Scientist: The target is a DUF2634 domain-containing protein from Thermaceae, and the binder is an antibody Fv with two chains, VH and VL, each numbered sequentially from its first residue.
Target sequence: MTDFGTDITEELTWHRVSGLENLARAIARRYITPRGALWYAPNYGLDLRVYLHEAVTPERLEELRILVEQECEKDPRVLFARAEVNVEPGHRLQVRIVAETDDTPVELVVSVDRLNVEVLNAYPG
Starting template, VH and VL: VH: EVQLQESGAELVRPGTSVKMSCKAAGYTRSFYTIGWVKQRPGHGLEWIGDILMNAGMINYNEKFKGKATLTADTSSSTAYMQLSSLTSEDSALYYCARTILMRKRYEEYWGQGTLVTVSA VL: DIVMTQSPASLSASVGETVTITCRASENVKNRLTWYQQKQGKSPQLLVYNADNLAEGVPSRFSGSGSGTQFSLKINSLQPEDFGSYYCQHYYKYPYTFGTGTKLEIK

Computed backbone of the complex, before any changes:
């Protein structure tokens, strides 16, 4: 029943499966996690849904962009991050995050509304 | 070893445009930023903007919007800056720079500068 | 824009002296501050990043300190090669503005 301890894909090594999470997924999880929700990592997280109503001015959008970039950079594999935050029709935000790493770069596009942070695109996926 | 190679000095007329280049020789990262800086005697250093190569993200200092246009050719690892509607205030030395400044890591490379002289 | 103000604008000192240059930001830039040295006719060179991290190859007589809005660059026991111009720059938010500069001259 729970026999997914061995994946059929050869690119999934024990080291990557057991010790290291895919960086794009690890970064994306930060944007659905409220800060303080993890007792062992109280500084972890930036729930983007909280900022939906606050990001109505260019100044607020710039502040959020900085917070998004800084949250991504908390992962030690990230050398720096750049983000774009755009207001979409229907009271939504679209956030694009690009991270430079020593290895594979990360690109993440998420859509944010009152209820959800939805990953629209992730590289690597 | 990484080098930023800028194009040569330009002597140009007011009202024209100039386009300078910055080639990131020996660079191996997939995404990387190239920034541009203006230096005039008595005015110090001014950050113009940067471009995230291979991702198309461009950020300008508002002061330079409409004056400077940043572009890139990803196949040649070359960033470009075009200055338009030139005046004597645009006469300066223009640097390109690659800078990443992280907790435990940094990369820092500067071009040699492109001197632009605007004269009637 | 965040305004970066350096003090002093110029400074005369002798070899062997200790000098301190300050940089004040008009807004909190946390530790996102660099110090550059620029010798006449050369491009800027990184000395310190993240306010207090010394770049590789930079002599230990250089040190950076500060956070928020107040930052300092200290140079112990000045050497002949230390004379030139010094700039701070923040990289907290766009535009990444430079300080007004400090010229360090031999007395």
């Amino acid at each position: 029943m729970t026999d997914f301890g061995t994946d059929i894909t050869e690119e999934l090594t024990w080291h990557r499966v057991s010790g290291l999470e895919n960086l794009a997924r690890a970064i994306a999880r930060r944007y659905i996690t409220p800060r303080g929700a993890l007792w062992y990592a109280p500084n972890y997280g930036l729930d983007l849904r909280v900022y939906l109503h606050e990001a109505v001015t260019p100044e607020r959008l710039e502040e959020l962009r900085i917070l998004v970039e800084q949250e991504c950079e908390k992962d030690p594999r990230v050398l720096f991050a750049r983000a774009e935050v755009n207001v979409e029709p229907g009271h939504r935000l679209q956030v694009r995050i690009v991270a430079e790493t020593d290895d594979t770069p990360v690109e993440l596009v998420v859509s944010v509304d009152r209820l959800n942070v939805e990953v629209l695109n992730a590289y690597p996926g | 070893e990484v080098q930023l190679q800028e194009s040569g000095a330009e002597l140009v007329r007011p009202g024209t445009s100039v386009k300078m280049s910055c080639k990131a020789a020996g660079y191996t990262r997939s995404f990387y930023t190239i920034g541009w800086v203006k230096q005039r005697p008595g005015h110090g250093l001014e950050w113009i903007g940067d471009i995230l190569m291979n991702a198309g993200m461009i950020n300008y200092n508002e002061k330079f919007k409409g004056k400077a246009t940043l572009t890139a050719d990803t196949s040649s690892s070359t960033a470009y800056m075009q200055l338009s509607s030139l005046t004597s205030e645009d006469s300066a030395l223009y640097y390109c720079a690659r800078t990443i400044l992280m907790r435990k890591r940094y990369e820092e490379y500067w071009g040699q500068g492109t001197l632009v002289t605007v004269s009637a | 824009d965040i305004v970066m103000t350096q003090s002093p604008a110029s400074l005369s000192a002798s070899v062997g002296e200790t000098v301190t240059i300050t940089c004040r930001a008009s807004e909190n830039v946390k530790n996102r501050l660099t110090w550059y040295q620029q010798k006449q006719g050369k491009s800027p060179q990184l000395l310190v990043y993240n306010a207090d991290n010394l770049a590789e190859g930079v002599p230990s007589r250089f040190s950076g300190s500060g956070s928020g809005t107040q930052f300092s660059l200290k140079i112990n026991s000045l050497q002949p090669e230390d004379f030139g111009s010094y700039y701070c720059q923040h990289y907290y938010k766009y535009p990444y503005t430079f300080g007004t500069g400090t010229k360090l001259e031999i007395k």
Structures and effects here are all computed, not measured: each effect we discuss rests on how a structure prediction model scores the interface. The first variant carries four edits: VH R29->G in CDR-H1, VH I100->T and VH R103->W in CDR-H3, and VL R32->M in CDR-L1. How does it do?

Colleague: Predicted binding is much reduced, so the template stays. In the template, VH R29 forms salt bridges with target E100 and D102, VL R32 forms one with target E73, and VH I100 packs against target L79 and F80. VH R103 only brushes target E73, K74 and P76. The variant has no reliably placed interface, so its own contacts can't be read. A likely factor is the loss of two positive charges that face acidic target residues, but four edits change together and none can be blamed alone.

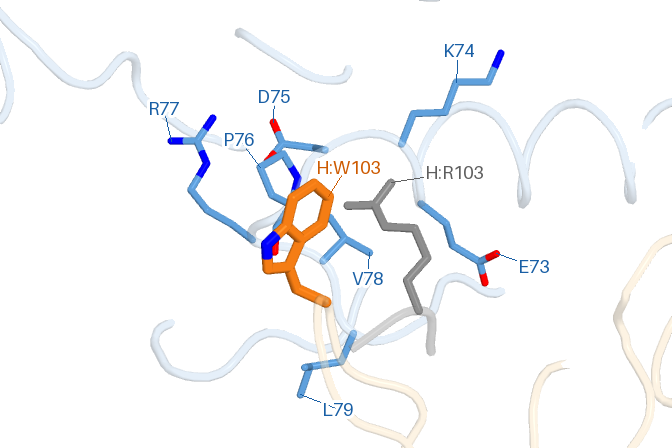
Close-up of VH R103->W, with the variant laid onto the earlier design's pose: old side chain gray, new one orange, and target residues including E73, K74 and P76 blue. In every panel, a dashed line is a polar contact in that particular model; the text goes by what most predictions agree on, which may be fewer bonds.

Scientist: Next, VH S30->L in CDR-H1, VH D50->Y and VH L52->M in CDR-H2, and VH R103->W again.

Colleague: This variant also ranks far lower, and the template is kept. VH D50 starts with a salt bridge to target R82, VH L52 packs on target F80, R82 and V98, and VH S30 sits against target P105. Again the model can't settle on a placement, so what replaces those contacts is unknown. Tyrosine has no negative charge to offer R82, which may be part of the problem. W103 is present in both variants so far, but always in company, so its own effect stays open.

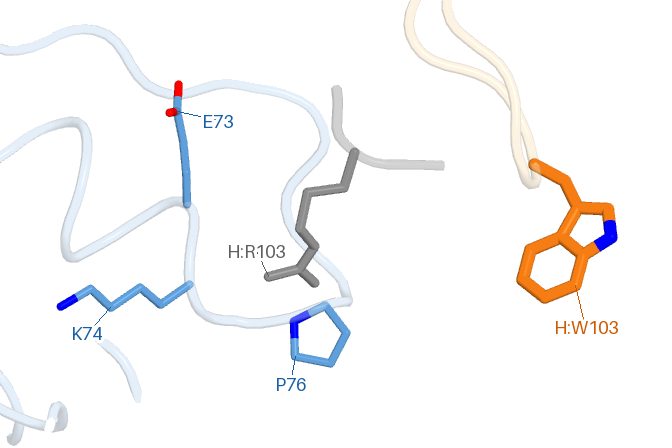
Close-up of VH R103->W in the second variant, laid onto the earlier design's pose, with target E73, K74 and P76.

Scientist: What about VH R103->K, on its own?

Colleague: Predicted binding is improved, and K103 joins the template. Where R103 has only loose contact, the K103 side chain hydrogen-bonds to the backbone of target E73. The backbone of VH F31 also gains a hydrogen bond to target E100. There are losses too: VH Y27's hydrogen bond to E100, VH R29's salt bridge with D102 and VH R98's salt bridge with E100. The new hold on E73 probably outweighs them. As this is a single edit, the gain belongs to it.

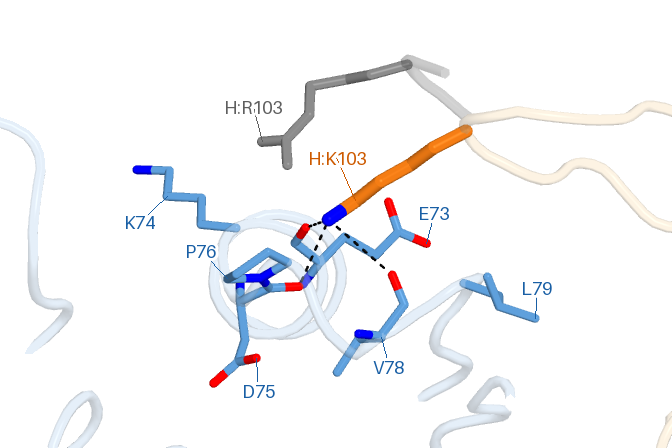
Close-up of VH R103->K, with target residues including E73, P76 and V78.

Scientist: From that template, take VH S30->R and VH F31->Y in CDR-H1, VH M102->L in CDR-H3, and VL N31->D in CDR-L1.

Colleague: It ranks higher, and all four edits are carried forward. R30 still packs on target P105, and adds packing on target G125 and a backbone hydrogen bond to target E100. Y31 keeps what F31 has: packing on target V98 and P105, and a backbone hydrogen bond to E100. L102 stays on target L79, as M102 does, and VL position 31 has no steady target contact either way. The visible gains are at position 30, but the edits arrive together, so the credit can't be assigned.

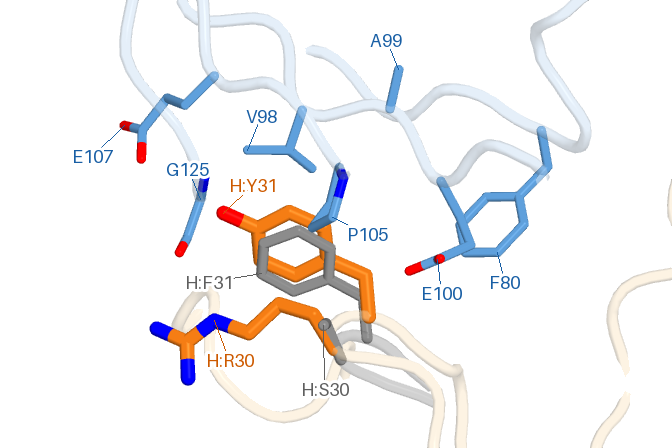
Close-up of VH F31->Y and VH S30->R, with target residues including V98, E100, P105 and G125.

Scientist: Now two charge reversals in CDR-H3, VH K104->D and VH R105->E, with VL Y91->D in CDR-L3.

Colleague: Predicted binding is reduced, so the template doesn't change. VH R105 gives up its salt bridge with target D102, and E105 finds no steady partner. K104 has only a glancing contact with target P76, and D104 has none. VL Y91 doesn't touch the target before or after the edit, yet VL R32 loses its salt bridge with target E73. VH K103 does gain packing on target L79. New acids near acidic target residues are a plausible cause, since like charges repel.

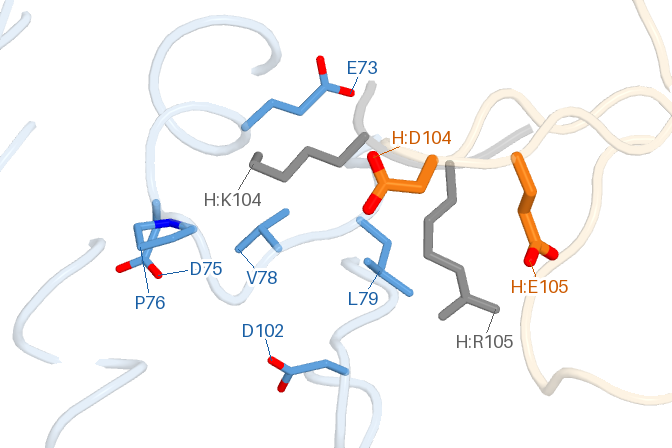
Close-up of VH R105->E and VH K104->D, with target residues including E73, P76 and D102.

Scientist: Then VH Y31->D and VH Y32->H in CDR-H1, VH D50->N in CDR-H2, and VL Y96->I in CDR-L3.

Colleague: Much reduced predicted binding; the template holds. Y31 is the busy residue here, packing on target V98 and P105, while D50 pairs with target R82. VH Y32 and VL Y96 make only slight contact, with F80 and R82 respectively. The variant's placement isn't reliable, so the new contacts are unknown. Asparagine is close to aspartate in size but carries no charge, so losing the pairing with R82 may matter. The aromatic ring at 31 goes at the same time, and the two effects can't be separated.

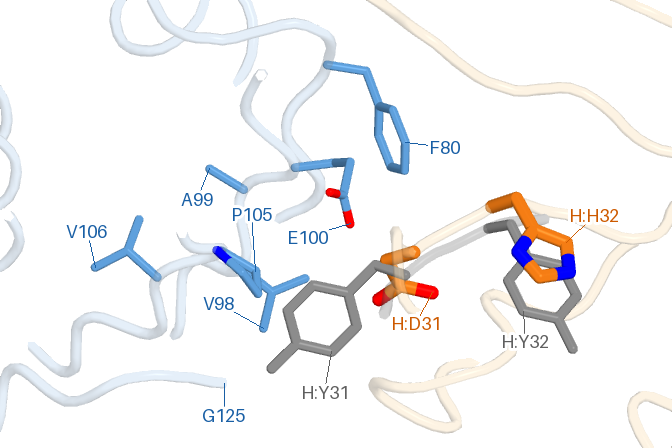
Close-up of VH Y31->D and VH Y32->H, laid onto the earlier design's pose, with target residues including F80, V98, E100 and P105.

Scientist: How about VH R30->T, VH K104->M and VL Y94->H, the last in CDR-L3?

Colleague: Predicted binding is essentially unchanged, and the template is retained. T30 keeps the backbone hydrogen bond to target E100 and the packing on P105, losing only G125. M104 drops a contact that is already slight. VL H94 keeps its backbone hydrogen bond to target E62 but loses packing on R65 and a hydrogen bond to R82. VH Y31 gains packing on target F80, which may offset some of that.

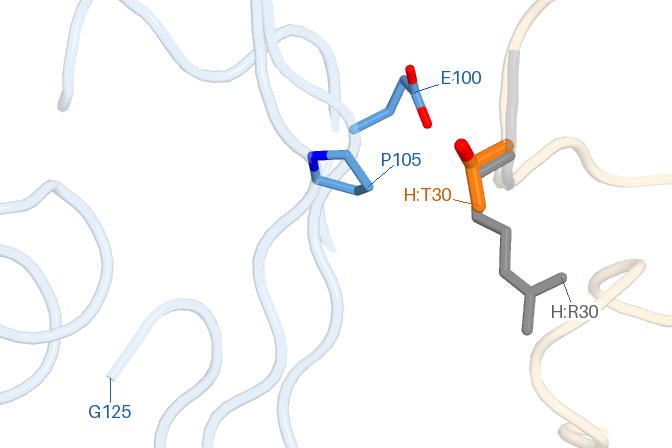
Close-up of VH R30->T, with target E100, P105 and G125.

Scientist: And VH D50->N again, with VH K103->R and VL Y94->M?

Colleague: It ranks far lower, and the template stands. This time the contacts are readable. N50 has no steady target contact, so the salt bridge with target R82 is gone. R103's side chain hydrogen-bonds to the backbone of target V78 instead of E73. VL M94 has only loose contact with target E62 and R65, and VH R30 leaves G125. The missing charge at position 50 is again a reasonable suspect, though not an isolated one.

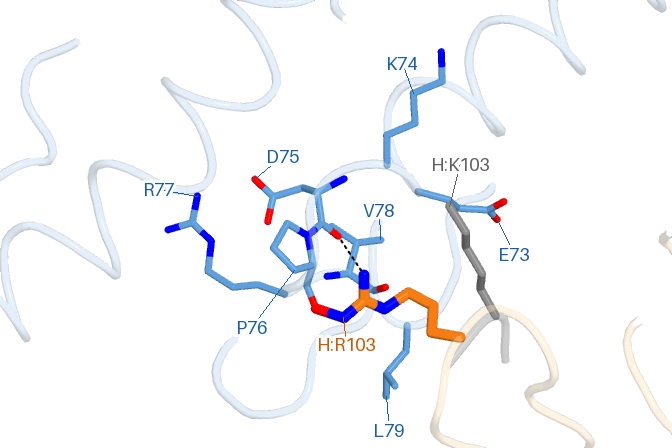
Close-up of VH K103->R, with target residues including E73, P76 and V78.

Scientist: Next, VH R29->I, VH L52->W and VL Y94->K.

Colleague: Predicted binding falls a long way, and the template remains. In the template, R29 has a salt bridge with target E100 and packs on L79, L52 packs on F80 and R82, and VL Y94 reaches E62, R65 and R82. None of the replacements is placed reliably. Isoleucine can't pair with E100's charge, which probably hurts, but the bulkier W52 and the positive K94 may contribute as well.

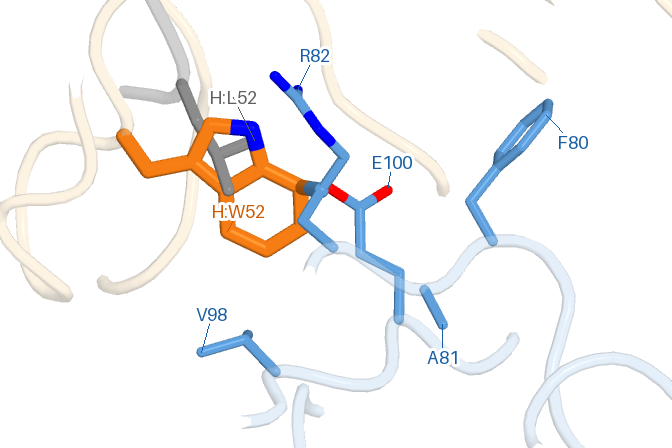
Close-up of VH L52->W, with target residues including F80, R82 and V98.

Scientist: A single edit now: VH L101->Y in CDR-H3.

Colleague: No real change in predicted binding, so L101 stays in the template. L101 has no steady target contact, while Y101 packs on target L79 and F80. Its neighbors give ground, however: VH I100 loses F80 and VH L102 loses L79. VH K103 picks up packing on D102. It looks like a swap, with one large side chain taking over surface that two others already cover.

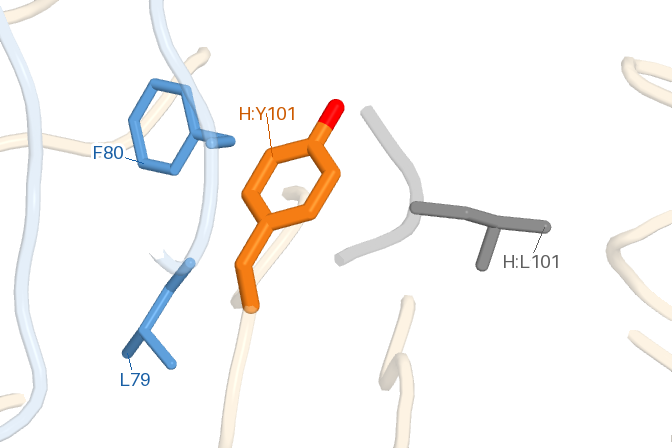
Close-up of VH L101->Y, with the old binder laid onto the new pose, and target L79 and F80.

Scientist: Then VH Y31->W with three VL edits: R32->F, Y92->L and Y94->L.

Colleague: This one ranks far lower, leaving the template as it is. W31 keeps every contact Y31 has and adds target F80, so the visible damage is mostly in VL. F32 swaps the salt bridge with target E73 for packing on Q70. L92 loses its firm packing on I66, and L94 keeps only E62. VL K93 also comes off I66, and VH A55 off V98. Losing polar and aromatic side chains from VL is the likelier cause, though W31 isn't cleared.

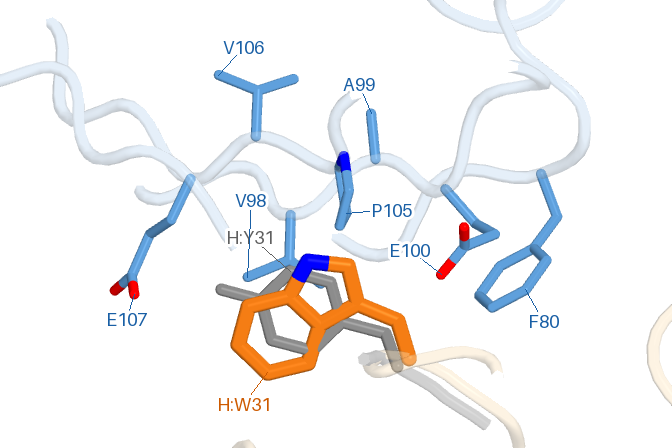
Close-up of VH Y31->W, with target residues including F80, V98, E100 and P105.

Scientist: What about VH K104->N, VH E108->D and VL R32->K?

Colleague: Predicted binding is about the same, so the template isn't replaced. Neither VH position matters much to the contacts: K104 barely meets P76, and 108 has no steady contact with either residue. VL K32 loses the salt bridge with target E73 despite keeping the positive charge. Elsewhere, VH R29 gains a salt bridge with target D102 and VH Y31 a hydrogen bond to E107, while R30 leaves G125. Those gains may balance the loss.

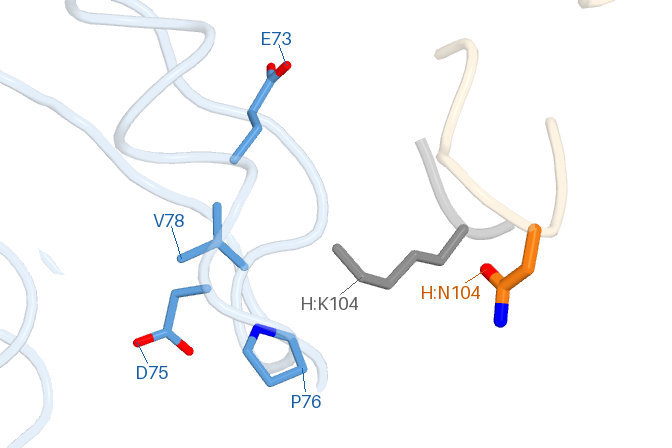
Close-up of VH K104->N, with target E73, D75, P76 and V78.

Scientist: And VH R29->Q by itself?

Colleague: Predicted binding is reduced, and R29 stays in the template. Q29 still packs on target E100 but loses the salt bridge with it, along with the packing on L79. Glutamine is polar but uncharged, so the lost charge pairing is the likely reason. Here no other edit confuses the picture.

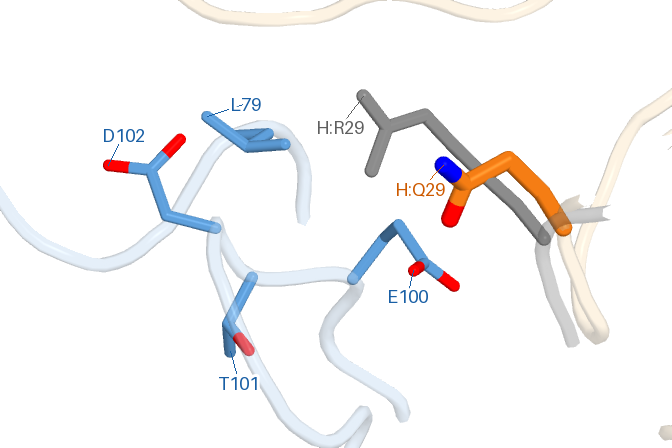
Close-up of VH R29->Q, with target L79, E100, T101 and D102.

Scientist: Now three edits in CDR-H3: VH I100->V, VH L101->Y and VH R105->G.

Colleague: Predicted binding is improved, and this variant becomes the template. V100 keeps I100's packing on target F80, and Y101 now packs on R82. VH Y31 gains F80 and A99, and VH K103 gains V78. The costs are R105's salt bridge with D102, VL R32's with E73, and the packing of VH L52 on F80 and VL K93 on I66. Y101 alone changes nothing overall, so the gain needs V100, G105 or the combination; the contacts don't say which.

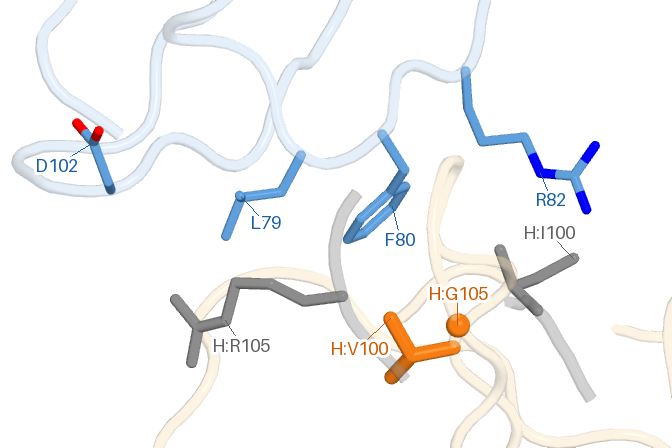
Close-up of VH I100->V and VH R105->G, with target L79, F80, R82 and D102.

Scientist: So which design finishes on top?

Colleague: That last variant, which ranks far higher than the starting design, with moderate confidence in its predicted interface. It carries VH R30, Y31, V100, Y101, L102, K103 and G105, plus VL D31.
Final design, VH and VL: VH: EVQLQESGAELVRPGTSVKMSCKAAGYTRRYYTIGWVKQRPGHGLEWIGDILMNAGMINYNEKFKGKATLTADTSSSTAYMQLSSLTSEDSALYYCARTVYLKKGYEEYWGQGTLVTVSA VL: DIVMTQSPASLSASVGETVTITCRASENVKDRLTWYQQKQGKSPQLLVYNADNLAEGVPSRFSGSGSGTQFSLKINSLQPEDFGSYYCQHYYKYPYTFGTGTKLEIK

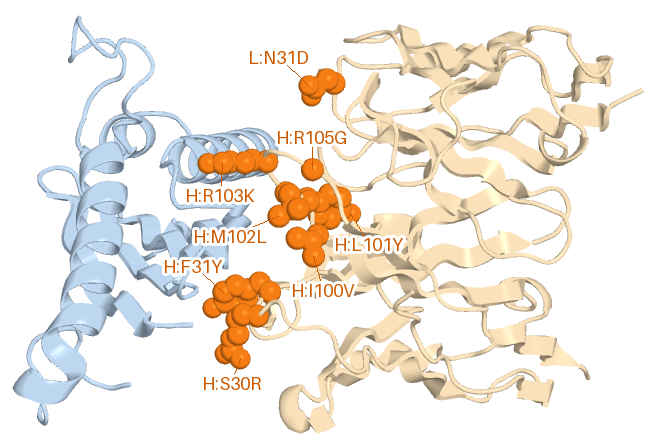
The whole final complex, with the target pale blue, the binder pale orange, and side chains that differ from the start shown as orange spheres.

Scientist: What does this target want from a binder, then?

Colleague: The predictions favor a VH-led interface. At 103 they favor lysine, whose side chain hydrogen-bonds to the target backbone around E73 to V78; that edit improves predicted binding alone. At 29 they favor arginine, near acidic E100: glutamine alone is worse, and glycine and isoleucine appear only in much poorer variants.

Scientist: And the less certain positions?

Colleague: Keep D50 to face R82. Tyrosine and asparagine there always accompany large losses, though never alone, and the final model no longer lists that salt bridge. Y31 suits the patch formed by F80, V98, A99 and P105; aspartate and tryptophan there appear only in poor variants, again with other edits. Small or medium hydrophobic side chains at 100 and 102 suit F80 and L79. In VL, an aromatic ring at 94 looks safest: histidine is tolerated, while methionine, lysine and leucine come with large losses.

Scientist: What should a designer avoid?

Colleague: Avoid putting acids at VH 104 and 105, which face an acidic part of the target. Position 105 doesn't need its arginine, since glycine sits in the best design, and 104 tolerates methionine or asparagine. Nor is every salt bridge worth defending: VL R32 loses its link to E73 in the final design, and predicted binding still improves.